Engineer: The target is Lipoyl-binding domain-containing protein, with this sequence: MKLEGGQMELRDIKELMKVLKKEEMHEIKVRYGKVKLTIKNSEEPHVENIRTEIKAEKKEEQKIDTVKEEVVKSQNVGEIKLANLEKGMPVHKGMKLGKITTIGVETDVKSPVDGVLKEILVSDQAAVDFAKPLFIIEVL

The starting nanobody, numbered sequentially along its chain, is: QVQLVESGGGLVQAEGSLRLSCLVSGDLFSGYVMGWYRQAPGKQREFVARINDQGDKSYADSVRGRFTISKDNSKKTLYLQMGSLQPEDTAVYYCRLIAYDDYWGQGTQVTVSS

Folding the sequences together gives this model.
């Protein structure tokens, strides 16, 4: 099992298995970020509910992903012109927050959700590139 | 490759203080929005404090006046000074860096006993 940016490498798992065998431990439980790993030192078939522990780990991941904020990022390279915005104003899905101009082509920047505009991360007429953070919206 | 590592959590009595630190490894520190979030057991992760690239600070209403966010660019470290701690502040605290990608730390546990 290999975890990029928070994942365990196969080498790490092998070291845990060596410790488990060397110390004759029943099990090792490791938490790495939002992932819980249980390694059991057992030769017998068990009625162990490993699948249940895996499902619990996935439920824990859902808690991590429930932040009530949406970061609106640029999908284009160009110059952004902001709409008439104020921090704290309500926004709705599809509401125009501004537009990005790329050599004679304009593309609207729209809110992806209903919510409250919490942050404006760029100045009017600023240069933006792909994936530049533009707004933070608190999701209703 | 960016990694955020929180530290400074622990057990503290009500009305106590803690200072959390978030060390940022890699090239993505200055010029980006950073913040602290927290998640109590059984609850959604919530915003606590944020500091933008201009040094402007924002706080959740529940912590305003008690917590102070700051950063030290030379140490690539984001701080959260927590004062007048109450049991409802008990949570795992997460550091966040908002850049072209969205980066999170692993969290540090803060437990406030009555």
């Amino acid at each position: 099992m290999k975890l990029e940016g928070g994942q365990m490498e196969l080498r790490d798992i092998k070291e845990l298995m060596k410790v488990l065998k060397k110390e004759e431990m029943h099990e090792i439980k490791v938490r790495y970020g939002k992932v819980k790993l249980t390694i059991k030192n057992s030769e017998e078939p068990h009625v162990e509910n490993i699948r249940t522990e895996i499902k619990a780990e996935k439920k824990e991941e859902q808690k991590i992903d429930t932040v009530k904020e949406e970061v609106v990022k640029s999908q284009n390279v160009g110059e952004i012109k902001l709409a008439n915005l104020e921090k704290g104003m309500p926004v709705h899905k599809g509401m125009k927050l501004g537009k990005i101009t790329t050599i004679g082509v304009e593309t609207d920047v729209k809110s992806p959700v209903d919510g409250v505009l919490k942050e404006i991360l760029v100045s009017d007429q600023a240069a933006v590139d792909f994936a530049k953070p533009l707004f933070i919206i608190e999701v209703l | 490759q960016v990694q955020l590592v929180e530290s400074g959590g622990g057990l503290v009595q009500a009305e106590g203080s803690l200072r959390l630190s978030c060390l940022v490894s890699g090239d993505l520190f200055s010029g980006y929005v950073m913040g602290w979030y927290r998640q109590a057991p059984g609850k959604q992760r919530e915003f606590v404090a944020r500091i933008n690239d201009q040094g402007d600070k924002s706080y959740a209403d529940s912590v305003r006046g008690r917590f102070t966010i700051s950063k030290d660019n030379s140490k690539k470290t984001l701080y959260l000074q927590m004062g007048s701690l109450q049991p409802e502040d008990t949570a795992v605290y997460y550091c966040r860096l908002i850049a072209y990608d969205d980066y999170w730390g692993q969290g540090t546990q803060v437990t406030v006993s009555s």

Analyst: Every structure and binding effect here is computed, not measured.

Engineer: The first mutant is S58→R/D102→E. The binder's S58, in CDR2, hydrogen-bonds to target E119, and D102, in CDR3, grazes target K73. True or false: it and the starting design are predicted to bind about equally?

Analyst: False; it is predicted to bind worse, so the start remains the running best. The pose shifts and E102 forms a salt bridge with K73, but R58 loses the hydrogen bond, resting against E119 with its positive charge near target K87. That repulsion may outweigh the gain.

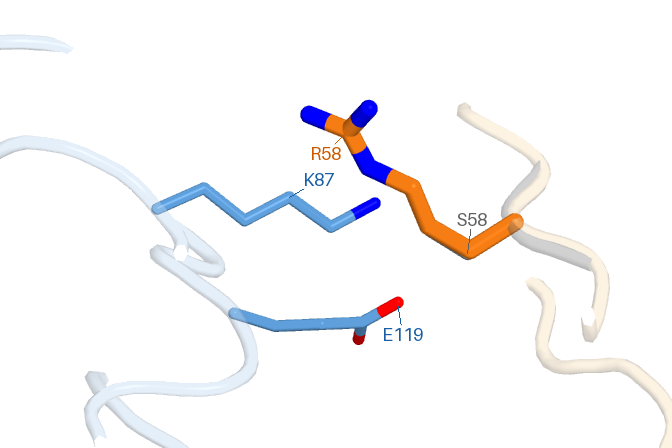
S58→R near target K87 and E119, with the old side chain in gray, the new one in orange and target residues in blue. Only one of the repeated predictions is pictured each time, with dashes for its possible hydrogen bonds; the discussion ignores those that don't recur across predictions.

Engineer: Next is R50→K/R96→Y/Y100→R/D102→E. R50, in CDR2, forms salt bridges with target E69 and E119 and touches I136. In CDR3, R96 also pairs with E69, Y100 lies against the target's D129 loop, and D102 grazes K73. Is predicted binding lost?

Analyst: Yes, it declines sharply, and no reliable pose emerges. Several interface residues change together, so none can be singled out.

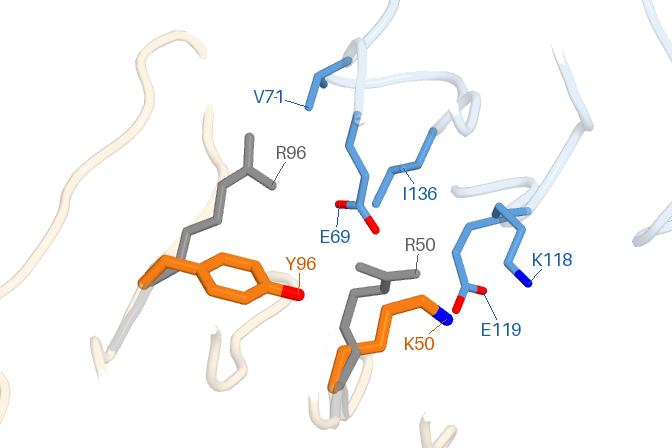
R50→K/R96→Y laid onto the earlier pose, near target E69, E119 and I136.

Engineer: F29→P changes a CDR1 residue with no lasting target contact. Is this mutant predicted to bind more strongly?

Analyst: Yes, it appears to, and it becomes the running best. P29 makes no steady contact either, while the pose shifts and the binder's Q44 leaves target T66. The contacts don't explain the gain, though proline may restrict the loop to a helpful shape.

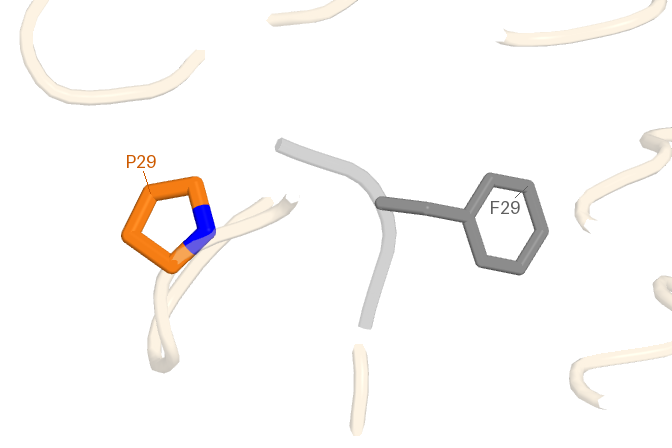
F29→P, with no target residue close enough to draw.

Engineer: Judge I98→L/Y100→T. In CDR3, I98 sits against target V71 and P133. Y100 hydrogen-bonds to D129, lies along D129 through K132, and binds K73 through its backbone. Does predicted binding drop?

Analyst: Yes, steeply, leaving no trustworthy pose. Threonine probably cannot cover the ring's surface, and leucine's different branching may fit less well.

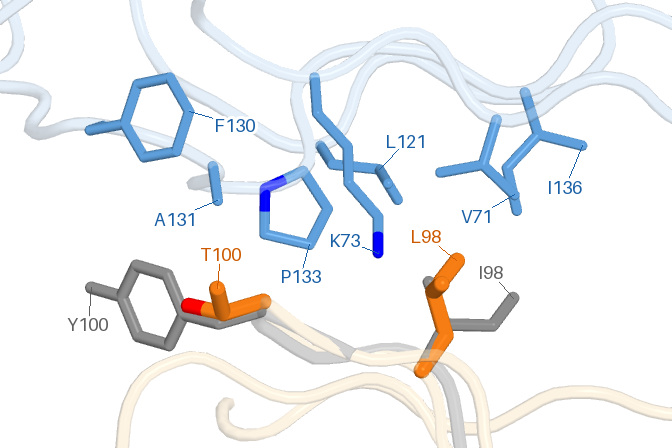
I98→L/Y100→T laid onto the earlier pose, near target V71, A131 and P133.

Engineer: Take G31→L/S58→A/R96→F/A99→V. G31, in CDR1, skims target K132 and P133; S58 bonds to E119, R96 pairs with E69, and A99's backbone bonds to K73. Is the predicted effect on affinity enhancing, neutral or detrimental?

Analyst: Strongly detrimental, and the binder's placement becomes uncertain. A58 and F96 cannot supply the polar bonds to the two glutamates, which is a plausible cause.

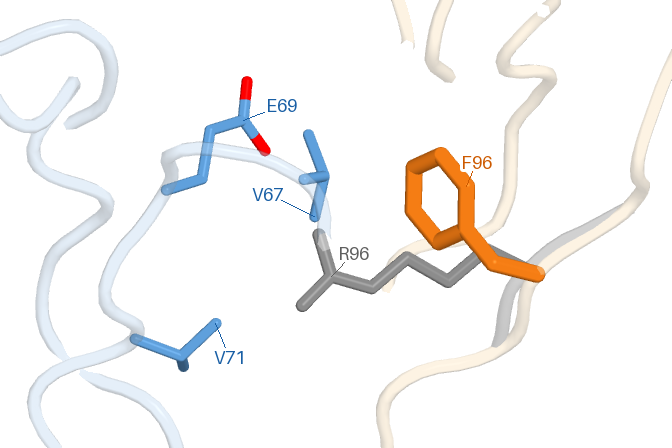
R96→F laid onto the earlier pose, near target V67, E69 and V71.

Engineer: In G31→S/R96→S/Y100→F/D101→G, R96 and Y100 are the partners of target E69 and D129, while G31 skims K132 and P133 and D101 grazes K73. Would this hurt how the binder sticks?

Analyst: Yes, it's predicted to hurt badly, with no dependable pose. Serine lacks arginine's charge and reach, and phenylalanine lacks tyrosine's hydroxyl; either could matter.

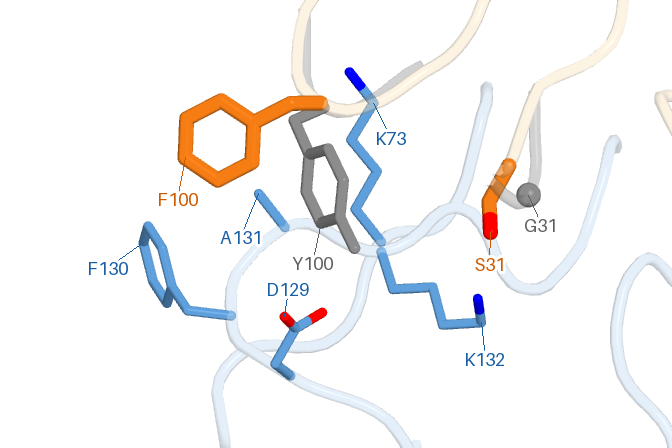
G31→S/Y100→F laid onto the earlier pose, near target D129, A131 and K132.

Engineer: Now V33→K/R50→K/Y100→D/D101→N. V33, in CDR1, touches target L121, R50 bridges E69 and E119, Y100 covers the D129 loop, and D101 grazes K73. My claim is that it matches the running best in predicted binding. True or false?

Analyst: False; it is predicted to bind far worse and has no convincing pose. Lysine beside hydrophobic L121 and aspartate beside acidic D129 both look like mismatches.

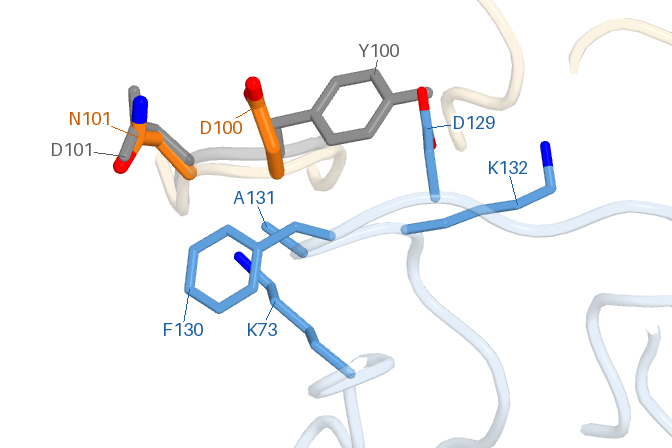
Y100→D/D101→N laid onto the earlier pose, near target K73, D129 and K132.

Engineer: R96→Y alone replaces the arginine paired with target E69. Is predicted binding lost?

Analyst: Yes, it falls heavily, and the pose is no longer reliable. This isolates R96: a bulky neutral ring apparently cannot replace its charge beside E69. Losing R96 could also account for the earlier mutants that replace it.

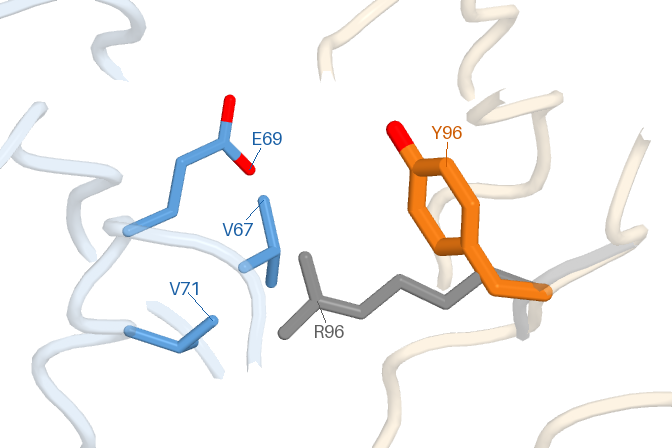
R96→Y laid onto the earlier pose, near target V67, E69 and V71.

Engineer: Consider M34→L/S58→T/A99→W/D101→T. M34, in CDR1, has no steady contact, S58 bonds to target E119, A99's backbone bonds to K73, and D101 grazes K73. Is it predicted to bind more strongly?

Analyst: Yes, it appears stronger, and all four mutations enter the running best. T58 keeps the hydrogen bond and adds packing against E119, plausibly through its extra methyl. W99 keeps the backbone bond, L34 and T101 add no contacts, and the binder's D102 gains a salt bridge with K73. The credit can't be divided.

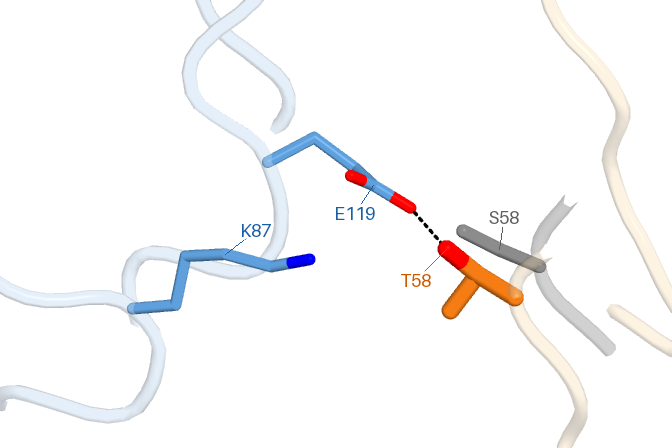
S58→T near target K87 and E119.

Engineer: Judge T58→R/D102→G. T58 bonds to and rests on target E119, and D102 pairs with K73. Does predicted binding drop?

Analyst: Yes, by a lot, with no credible pose. Glycine removes the salt bridge, and arginine may again be repelled by target K87.

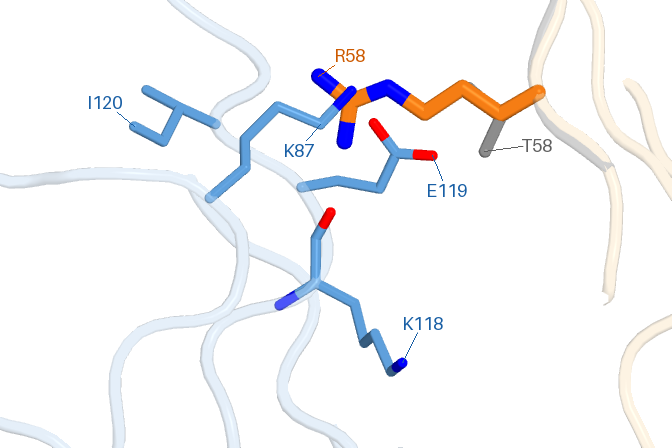
T58→R laid onto the earlier pose, near target K87, K118 and E119.

Engineer: Classify D53→A/K57→I/W99→G/T101→D. D53 and K57, in CDR2, have no steady contacts; W99's backbone bonds to target K73, which T101 grazes. Enhancing, neutral or detrimental?

Analyst: Detrimental, in the prediction. The contacts are essentially unchanged, down to G99's backbone bond, so they offer no explanation. Glycine might loosen CDR3.

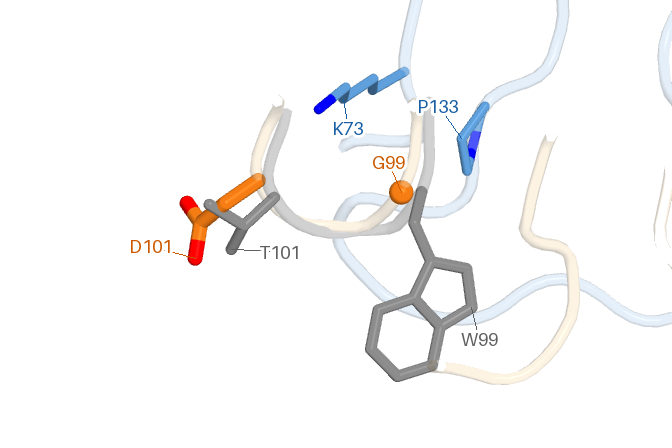
W99→G/T101→D near target K73 and P133.

Engineer: Y100→A changes only the residue that covers target D129 through K132 and bonds to D129 and K73. Would it hurt binding?

Analyst: Yes, it's predicted to hurt greatly. A100 keeps the backbone bond to K73 but loses the packing and the bond to D129. The binder's W99 now touches K132 and P133, apparently without compensating. The tyrosine side chain itself seems to anchor this region.

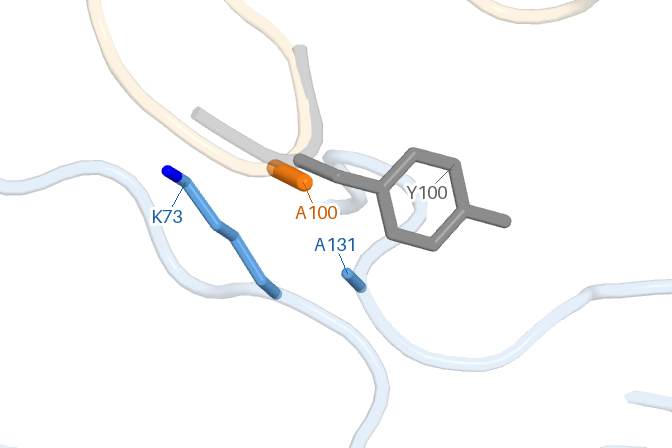
Y100→A near target K73 and A131.

Engineer: N52→L/D56→S changes two CDR2 residues without steady target contacts. True or false: it and the running best are predicted to bind about equally?

Analyst: False; it is predicted to bind better and becomes the running best. L52 joins V33 against target L121, S56 makes no steady contact, and T58 keeps its bond to E119 but loses the packing. The added hydrophobic contact is a likely reason, although L52 isn't tested alone.

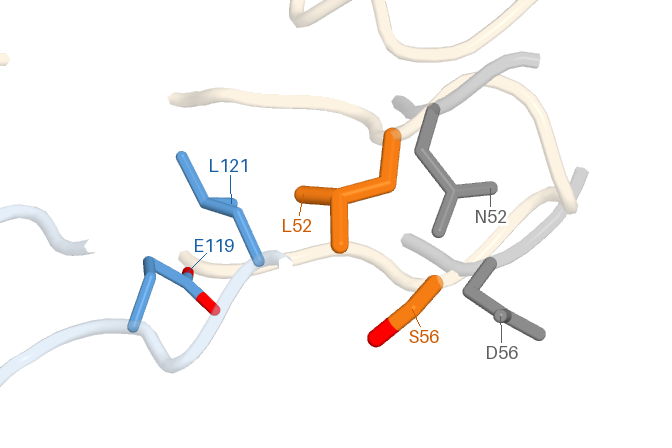
N52→L/D56→S near target E119 and L121.

Engineer: In R50→S/T58→D/Y100→F/T101→N, R50 pairs with target E69 and E119, T58 bonds to E119, Y100 covers the D129 loop, and T101 grazes K73. Is predicted binding lost?

Analyst: Yes, it declines severely, with no dependable pose. Removing a positive charge and adding a negative one beside E119 is probably unfavorable, and Y100's hydroxyl goes too.

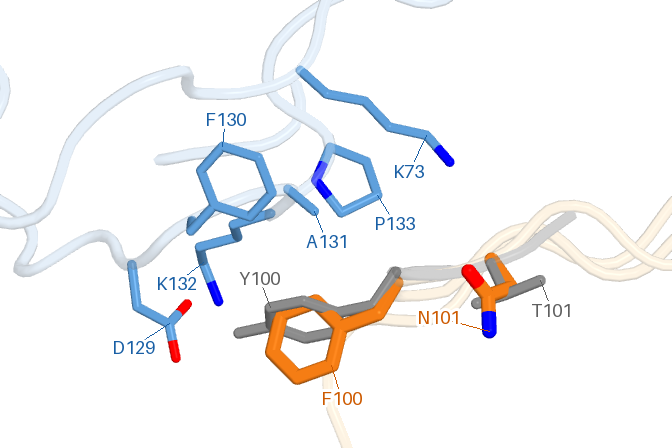
Y100→F/T101→N laid onto the earlier pose, near target K73, D129 and K132.

Engineer: Take R50→Y/L52→E/R96→S/Y100→R. Both arginines pair with target E69, R50 also with E119; L52 touches L121, and Y100 covers the D129 loop. Is it predicted to bind more strongly?

Analyst: No, it appears far weaker, and its placement is uncertain. E69 loses both positive partners, a charge replaces the leucine beside L121, and the tyrosine anchor disappears; all may contribute.

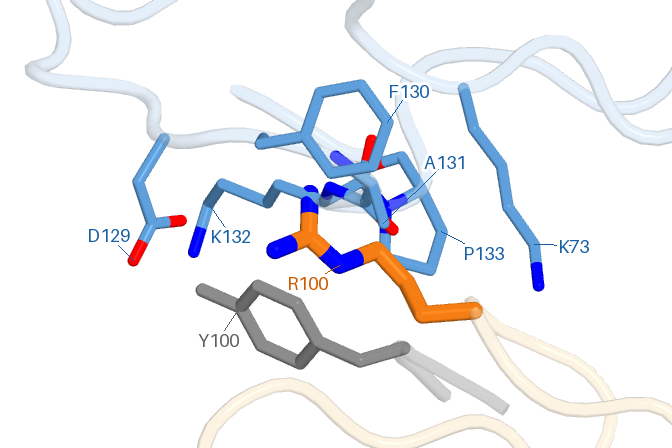
Y100→R laid onto the earlier pose, near target D129, A131 and K132.

Engineer: Which design is best overall?

Analyst: The one carrying F29→P/M34→L/N52→L/D56→S/S58→T/A99→W/D101→T. It has a confidently modelled interface and is predicted to bind far better than the start. Its sequence is: QVQLVESGGGLVQAEGSLRLSCLVSGDLPSGYVLGWYRQAPGKQREFVARILDQGSKTYADSVRGRFTISKDNSKKTLYLQMGSLQPEDTAVYYCRLIWYTDYWGQGTQVTVSS

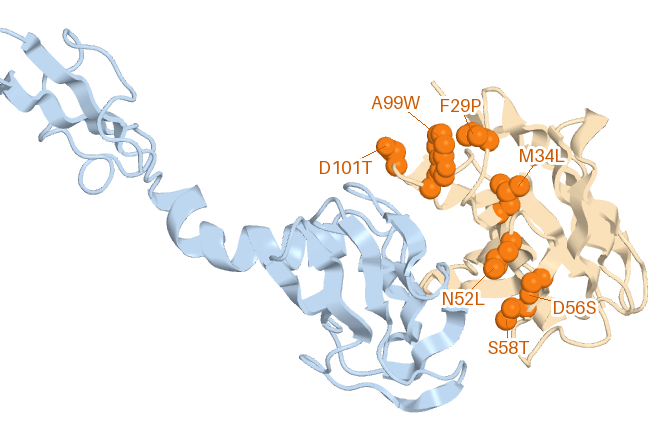
The final complex, with the target pale blue, the binder pale orange and side chains that differ from the start as orange spheres.

Engineer: What does this target want from a binder?

Analyst: The predictions favor positive charge facing its E69 and E119, supplied by binder R96 and R50, and tyrosine at 100 against its D129 loop. Single mutations support R96 and Y100; R50 only ever changes alongside other residues.

Around these, they favor a small hydroxyl side chain at 58 for target E119, an acid at 102 for K73, and hydrophobic residues at 33 and 52 for L121 and at 98 for V71 and P133. The backbone at 99 and 100 bonds to K73, while framework Y37 and Q44, never varied, meet the target's V67 to E69 stretch. Proline at 29 is predicted to help without steady contact.

The predictions argue against replacing R96 or shrinking Y100 and, less conclusively, against changing R50, putting arginine at 58 near target K87, or placing charges beside L121.